# Minibinder design against an IDEAL domain-containing protein

The target was an IDEAL domain-containing protein from Robertmurraya.

Target sequence: MKPTPYIAVNTFDHQIDCFCPDADHSEVVTIHRGDIIEISPERKYTVINGWYALVIINQSCSFYMAVEDIEWYFTKEQLISMLDVDLQINYYQYKINQALDEGDEKAFMNFTDKMNHSYEMKGKLLMYLRNVAV

Starting binder sequence: MRELIREIIDMLANPESVRELRRVFELLRDNPISEEEFLELAEENPDGDRIRDLFRSLIKDVLADRFARRRR

Structure prediction before any mutation:
């Protein structure tokens, strides 16, 4: 089964946990808006922090991320899937149509901007999927 | 079942968030329903055209998700 790719909605920092027993060698990685994130099936268990998954950013950088942190990023919608992007487009199209019917220019411009961002993300995900299918 | 279809129609008549559309997606994925029966009941709603458009978009999403799972 191929892993489902995710995309970063906004730029944020993530603290990479160190597994060293004696010292805190934590690093901070910046995950940029539009980065493609893969969550591989590789798992690692630690006594202190529980389960970690191997995460791959833009098919180049990889590190272990705590499953609790991954779930947090999903809950805050900082990482989203292609399905989530498609649902956003569906919702924003509905709001745009509603704004047109009501003559609400402010809502129209707001949701058009949001839909443009969603299409940008969809384009990056589609390009990624095309490249990995080859 | 007609009761589930009516619930979905009510949810699609005035969705307030992307999360609500995700909930409908999950219902459509997990509960096979007749498109013909859905469209029949949606015609009874004054917002039927918008409900139909959202429903068809969500069915397309369900089918795409199914294809993605089968390619593996």
């Amino acid at each position: 089964m191929k892993p489902t790719p995710y995309i970063a909605v906004n730029t944020f920092d993530h603290q990479i946990d160190c597994f060293c027993p004696d010292a805190d060698h934590s690093e901070v990685v910046t995950i940029h808006r539009g980065d493609i994130i893969e969550i591989s099936p590789e798992r690692k268990y630690t006594v202190i922090n529980g389960w970690y998954a191997l995460v791959i950013i833009n098919q180049s950088c990889s590190f272990y991320m705590a499953v609790e942190d991954i779930e947090w990023y999903f809950t805050k919608e900082q990482l989203i899937s292609m399905l989530d992007v498609d649902l956003q487009i569906n919702y924003y199209q509905y709001k745009i149509n509603q704004a047109l019917d009501e003559g609400d220019e402010k809502a129209f411009m707001n949701f058009t901007d949001k839909m443009n961002h969603s299409y940008e993300m969809k384009g990056k995900l589609l390009m990624y999927l095309r490249n990995v299918a080859v | 079942m007609r009761e589930l279809i009516r619930e979905i129609i009510d949810m699609l008549a005035n969705p307030e968030s992307v999360r609500e559309l995700r909930r409908v997606f999950e219902l459509l994925r997990d509960n096979p329903i007749s498109e013909e029966e859905f469209l029949e009941l949606a015609e009874e709603n004054p917002d039927g055209d918008r409900i139909r458009d959202l429903f068809r978009s969500l069915i397309k999403d369900v089918l795409a998700d199914r294809f993605a799972r089968r390619r593996r």

All structures and binding outcomes described here were computed, not measured.

## Binder position 18 and helix 4

The first variant changed binder Val18 to Pro, and predicted affinity was essentially unchanged. Val18, in helix 2, lay against target Leu87, Gln88 and Tyr91; proline kept the latter two. Binder Asn14 lost its hydrogen bond to target Tyr94, while Ala13 gained one through the backbone. Binder Pro15 also met target Tyr91, and Arg19 formed a salt bridge with target Glu77. These exchanges may have cancelled out. The starting design remained the incumbent, the best design so far.

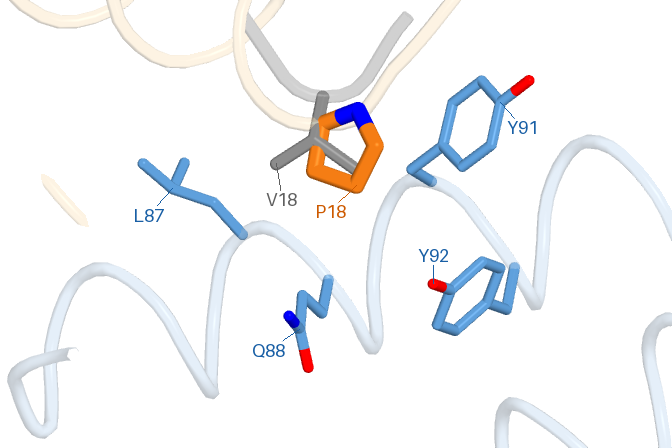
Val18 to Pro beside target Leu87, Gln88, Tyr91 and Tyr92, with the old side chain gray, the new one orange and target residues blue. In every panel, a dashed line is a polar contact in that particular model; the text counts only contacts that most of the models share.

Mutating Ser57 to Asn and Asp65 to Tyr, both in binder helix 4, gave a better predicted binder. Serine had only grazed target Asn90, whereas the longer asparagine rested against it. Neither residue at position 65 made a lasting target contact. The closer fit at Asn90 may have helped, but the mutations were not tested separately. Both entered the incumbent.

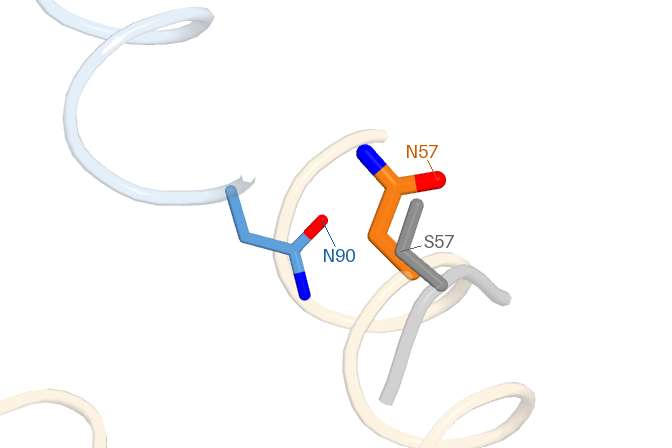
Ser57 to Asn beside target Asn90.

Changing binder Arg50 to Ser brought a further predicted gain and was carried forward. This helix 4 arginine had touched target Tyr94 and Gln98 and formed a salt bridge with Asp101. Serine retained only Tyr94. The lost contacts do not explain the gain, although an exposed salt bridge can be worth little once the cost of immobilizing a long side chain is paid.

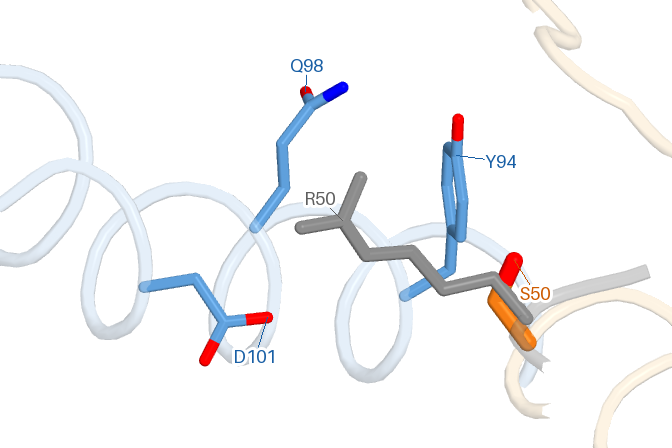
Arg50 to Ser near target Tyr94, Gln98 and Asp101.

## The surface around target Leu87, Asn90 and Tyr91

Predicted affinity decreased sharply when binder Leu21 was changed to Thr and Arg69 to Thr. Leu21, in helix 2, had nestled against target Asn90 and Tyr91, while Arg69, in helix 4, had no persistent contact. The variant could not be placed reliably on the target. A shorter, more polar residue at 21 plausibly fitted less well, though a role for position 69 could not be excluded.

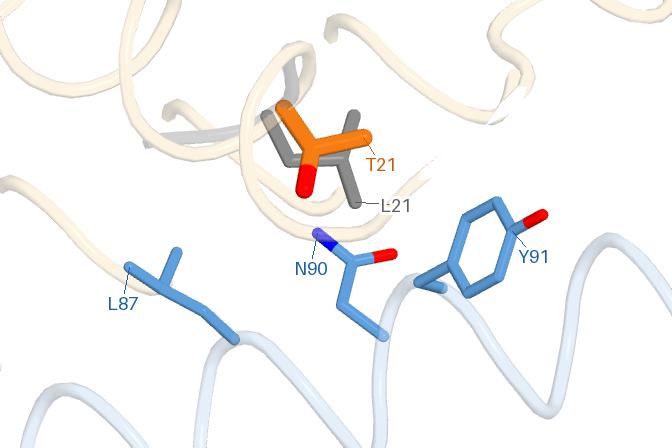
Leu21 to Thr near target Leu87, Asn90 and Tyr91.

The helix 4 pair Ser50 to Lys and Leu58 to Tyr produced a large predicted loss, with no trustworthy model of the complex. In the incumbent, Ser50 touched target Tyr94, and Leu58 lay at the edge of contact with target Leu87 and Asn90. Lysine restored a long, positive side chain at 50, and tyrosine may have crowded the space at 58. Neither mutation was retained.

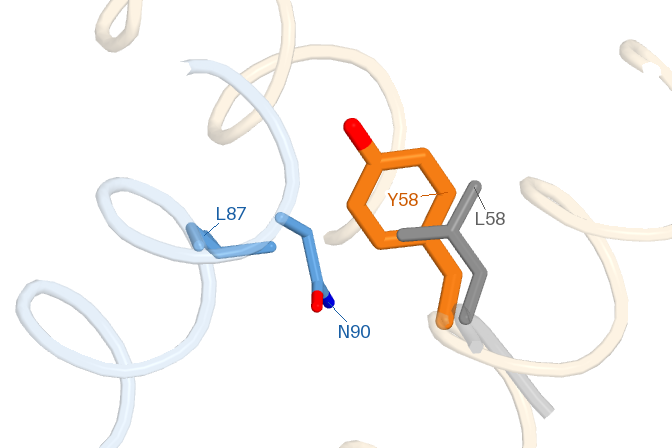
Leu58 to Tyr near target Leu87 and Asn90.

Binder Val18 to Lys, combined with Tyr65 to His, made a much poorer predicted binder. Lysine formed a salt bridge with target Glu77 and still touched Gln88, but gave up valine's contacts with Leu87 and Tyr91. His65 engaged target Met82 and Leu83 and hydrogen-bonded to Asp86, where tyrosine had made no lasting contact. One interpretation is that these additions could not repay the loss of nonpolar contact at position 18.

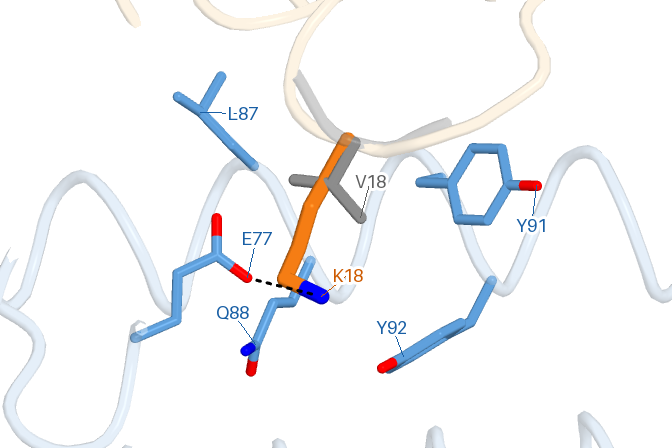
Val18 to Lys among target Glu77, Leu87, Gln88, Tyr91 and Tyr92.

## The binder's loop at positions 14 to 17 and the adjoining helices

On its own, binder Glu16 to Phe was predicted to be severely damaging. This loop position made a backbone hydrogen bond to target Tyr91 both before and after, so the contacts offered no explanation. Phenylalanine gained no new partner, and an exposed aromatic group may have suited the loop less well than a charged one.

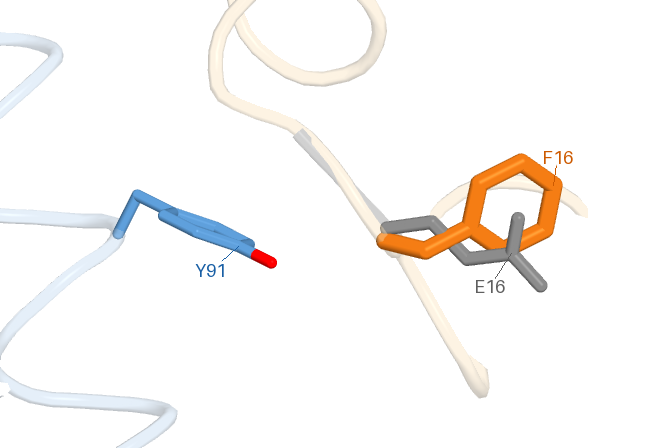
Glu16 to Phe beside target Tyr91.

A large predicted loss also followed binder Ala13 to Leu with Phe25 to Ile. Ala13, in helix 1, had only brushed target Tyr94, while Phe25, in helix 2, had covered target Leu83. The variant's binding position was too uncertain to interpret. Added bulk at 13 or removal of the broad ring at 25 could each have disturbed the fit.

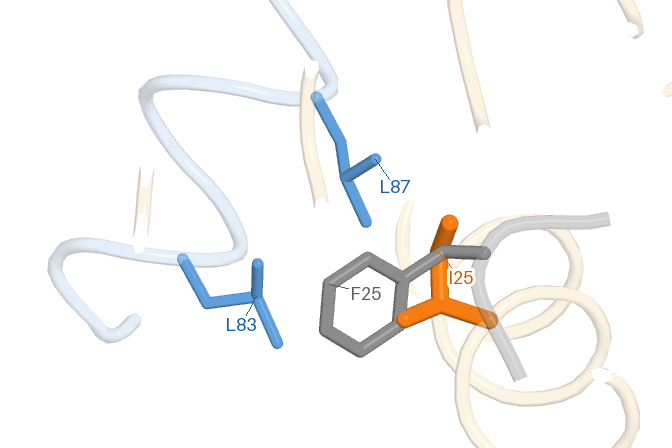
Phe25 to Ile near target Leu83 and Leu87.

Binder Val18 to Lys was next paired with Asp61 to Glu, and predicted affinity decreased steeply. No reliable arrangement of the complex emerged. In helix 4 of the incumbent, Asp61 hydrogen-bonded to target Asn90 but sat near the like charge of target Asp86. Glutamate preserved that charge on a longer side chain, while lysine again put a charge where valine had met Leu87 and Tyr91.

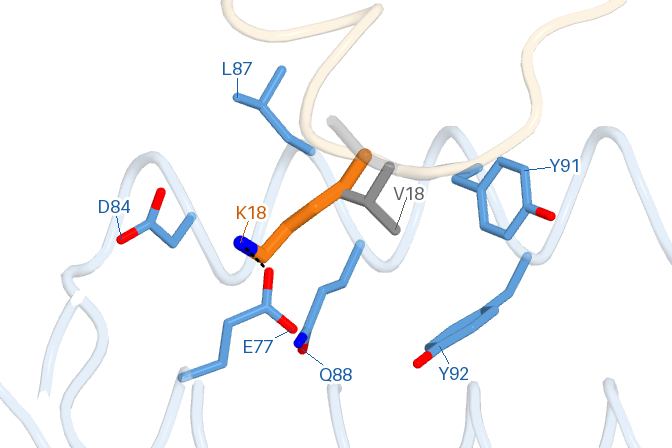
Val18 to Lys near target Glu77, Asp84, Leu87, Gln88, Tyr91 and Tyr92.

The variant carrying Ser17 to Phe and Leu21 to Trp was a far poorer predicted binder and could not be positioned with confidence. Binder Ser17, in the loop, had lightly touched target Tyr91, and Leu21 had rested against Asn90 and Tyr91. Two large rings around the same target tyrosine may have exceeded the available space.

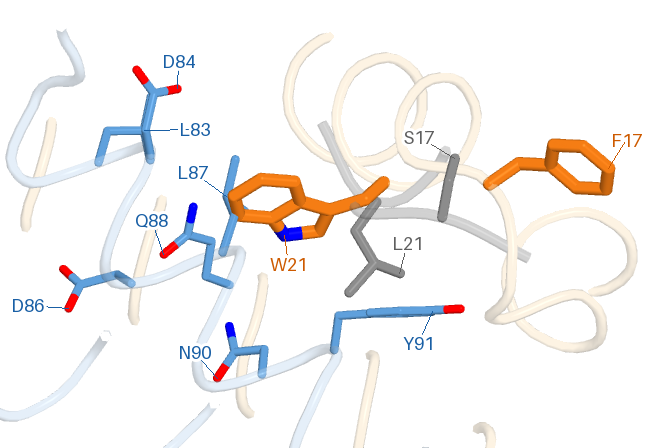
Leu21 to Trp and Ser17 to Phe, laid onto the incumbent's pose near target Leu87, Asn90 and Tyr91.

Binder Pro15 to Ala together with Leu21 to Ile was predicted to be highly damaging. Alanine gave up proline's contact with target Tyr94 and made a backbone hydrogen bond to Tyr91. Isoleucine kept Tyr91 but exchanged Asn90 for Leu87. Binder Phe25 also reached target Leu87, and Asn14 lost its hydrogen bond to Tyr94. A more flexible loop or the altered branching at 21 may have unsettled the interface.

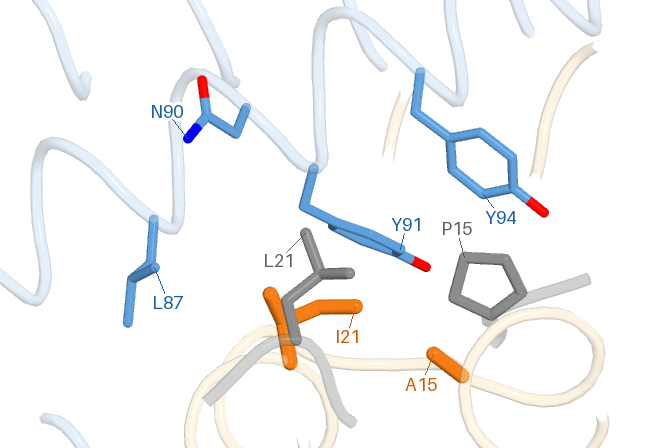
Leu21 to Ile and Pro15 to Ala beside target Leu87, Asn90, Tyr91 and Tyr94.

In binder helix 2, Val18 to Ile with Phe25 to Ile gave another large predicted loss. Ile18 kept all of valine's partners and added target Tyr92. Ile25, however, touched target Leu87 in place of Leu83, and binder Ser50 lost contact with target Tyr94. Both variants containing Ile25 thus fared badly, which suggested, without proving, that the ring's reach to Leu83 mattered.

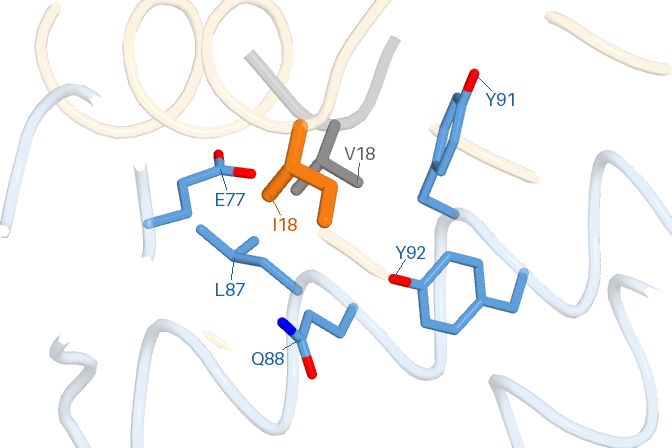
Val18 to Ile among target Glu77, Leu87, Gln88, Tyr91 and Tyr92.

Predicted affinity decreased greatly with binder Asn14 to Leu and Leu21 to Val, and the modelled placement was unreliable. Leucine could not reproduce the side-chain hydrogen bonding available to asparagine, which had bonded to target Tyr94. Valine shortened the side chain facing target Asn90 and Tyr91. Since the Asn14 bond had been lost without penalty in the first variant, position 21 was the stronger suspect.

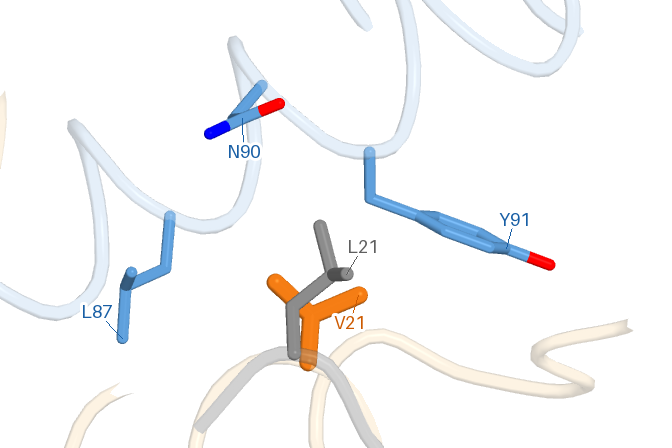
Leu21 to Val near target Leu87, Asn90 and Tyr91.

## The binder's C-terminal tail and helices 2 and 4

Binder Leu28 to Ile and Arg72 to Gln were predicted to be tolerated, with no clear gain or loss. Position 28, in helix 2, made no lasting target contact with either side chain. At the C terminus, glutamine just reached target Met1, where arginine had had no regular partner. Both positions appeared peripheral, and the incumbent was kept.

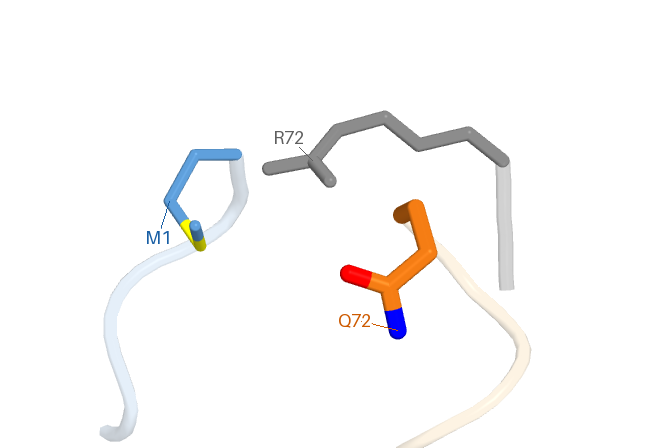
Arg72 to Gln near target Met1, with the old binder laid onto the new pose.

Combining binder Leu21 to Gly with Leu58 to Tyr yielded a much poorer predicted binder whose placement was uncertain. Glycine removed the side chain that had met target Asn90 and Tyr91, and it also tends to destabilize helices. Tyrosine again added bulk near target Leu87 and Asn90. Either mutation could have been responsible.

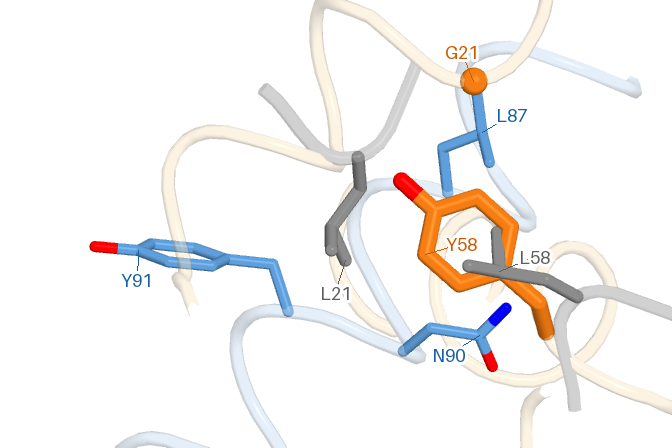
Leu21 to Gly and Leu58 to Tyr, laid onto the incumbent's pose near target Leu87, Asn90 and Tyr91.

Binder Arg22 to Leu with Asp61 to Arg caused a large predicted loss, again without a dependable complex. Arg22, in helix 2, had formed a salt bridge with target Asp84 and leaned against Leu87; leucine could not supply that charge. Arginine at 61 might have complemented target Asp86, but any benefit was evidently outweighed, perhaps by its bulk or by the missing bridge at 22.

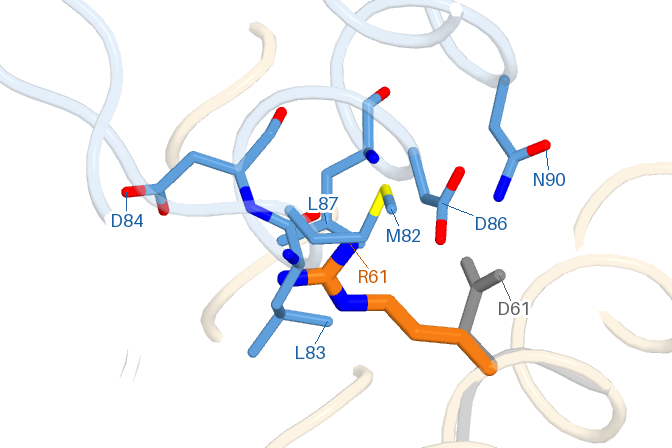
Asp61 to Arg, laid onto the incumbent's pose near target Leu83, Asp86, Leu87 and Asn90.

Changing binder Pro15 to Gln and Leu21 to Trp was predicted to be strongly damaging, and no convincing binding arrangement was found. Glutamine removed the rigid ring that had lain against target Tyr94, while tryptophan again enlarged the side chain facing Asn90 and Tyr91. A looser loop and crowding were both plausible causes.

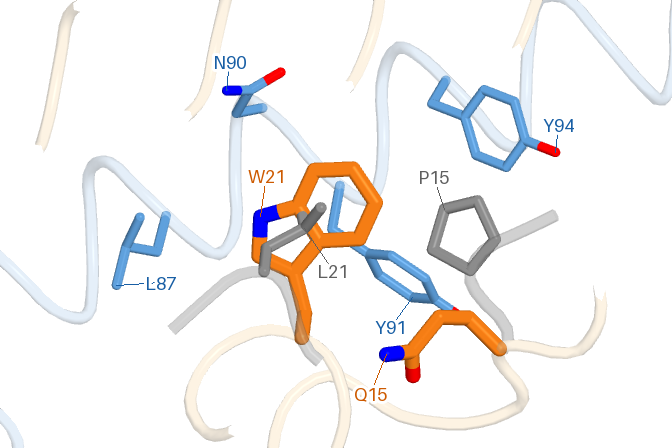
Leu21 to Trp and Pro15 to Gln near target Leu87, Asn90, Tyr91 and Tyr94.

Binder Val18 to Pro, now paired with Asp61 to Leu, increased predicted affinity, and both mutations entered the incumbent. Leu61 gave up the hydrogen bond to target Asn90 but removed the like charge beside Asp86, settling against that residue and Leu87. Pro18 again kept target Gln88 and Tyr91 while releasing Leu87. As before, binder Pro15 gained target Tyr91, Arg19 bridged to Glu77, and Asn14 lost its bond to Tyr94. Binder Tyr65 now hydrogen-bonded to the backbone of target Met82. Because Pro18 alone had been neutral in the starting design, Leu61 probably contributed, although it was never tested alone.

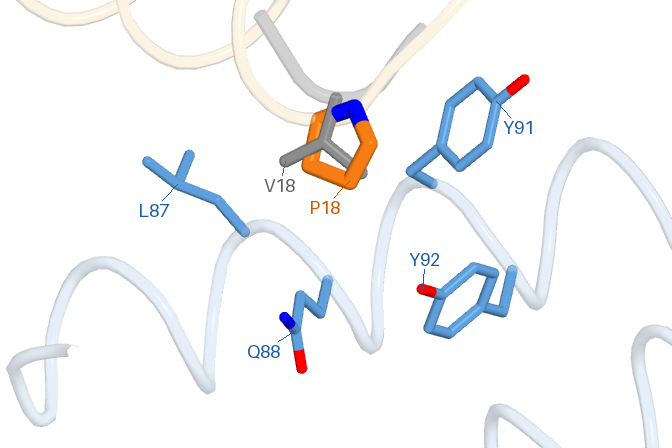
Val18 to Pro beside target Leu87, Gln88, Tyr91 and Tyr92.

## The interface as a whole

This last variant was the best overall, a far better predicted binder than the starting design, with a confidently modelled interface. It carried Val18 to Pro, Arg50 to Ser, Ser57 to Asn, Asp61 to Leu and Asp65 to Tyr.

Final binder sequence: MRELIREIIDMLANPESPRELRRVFELLRDNPISEEEFLELAEENPDGDSIRDLFRNLIKLVLAYRFARRRR

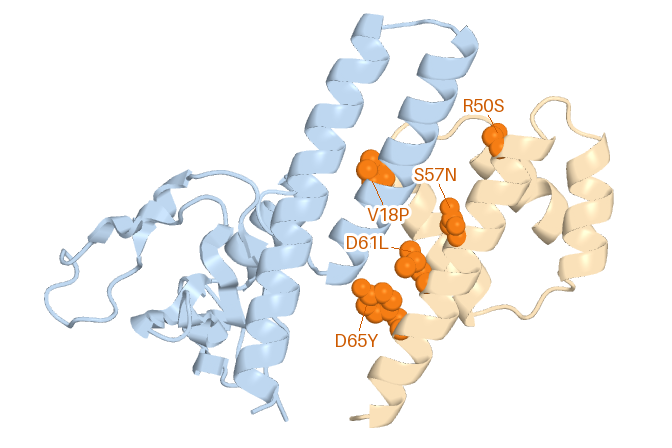
The final complex, with the target pale blue, the binder pale orange and side chains that differ from the start as orange spheres.

The predictions favored close, largely nonpolar coverage of the target's helical surface from Leu83 to Tyr94. On the binder, this meant Pro15 against target Tyr91 and Tyr94, a compact valine or proline at 18 against Gln88 and Tyr91, Leu21 against Asn90 and Tyr91, and Phe25 over Leu83. Every variant that replaced Leu21 suffered a large predicted loss, whether the substitute was smaller, larger or differently branched, though each carried a second mutation.

Along binder helix 4, the favored design placed a small Ser50 and a nonpolar Leu54 beside target Tyr94, and an uncharged Leu61 against Asp86 and Leu87. Tyr65 lay against target Met82 and Leu83, hydrogen-bonding to their backbone and to Asp86. Asn57 accompanied a predicted gain but was not among the final contacts. Positive charge was accommodated at binder Arg19 and Arg22, which paired with target Glu77 and Asp84.

The predictions argued against phenylalanine at binder position 16 and arginine at 50. Less directly, through paired mutations, they disfavored replacing Pro15, Leu21, Arg22 or Phe25, and introducing lysine at 18, tyrosine at 58 or a long charged residue at 61. Overall, they favored side chains that fitted the surface closely over those that merely added contacts or salt bridges.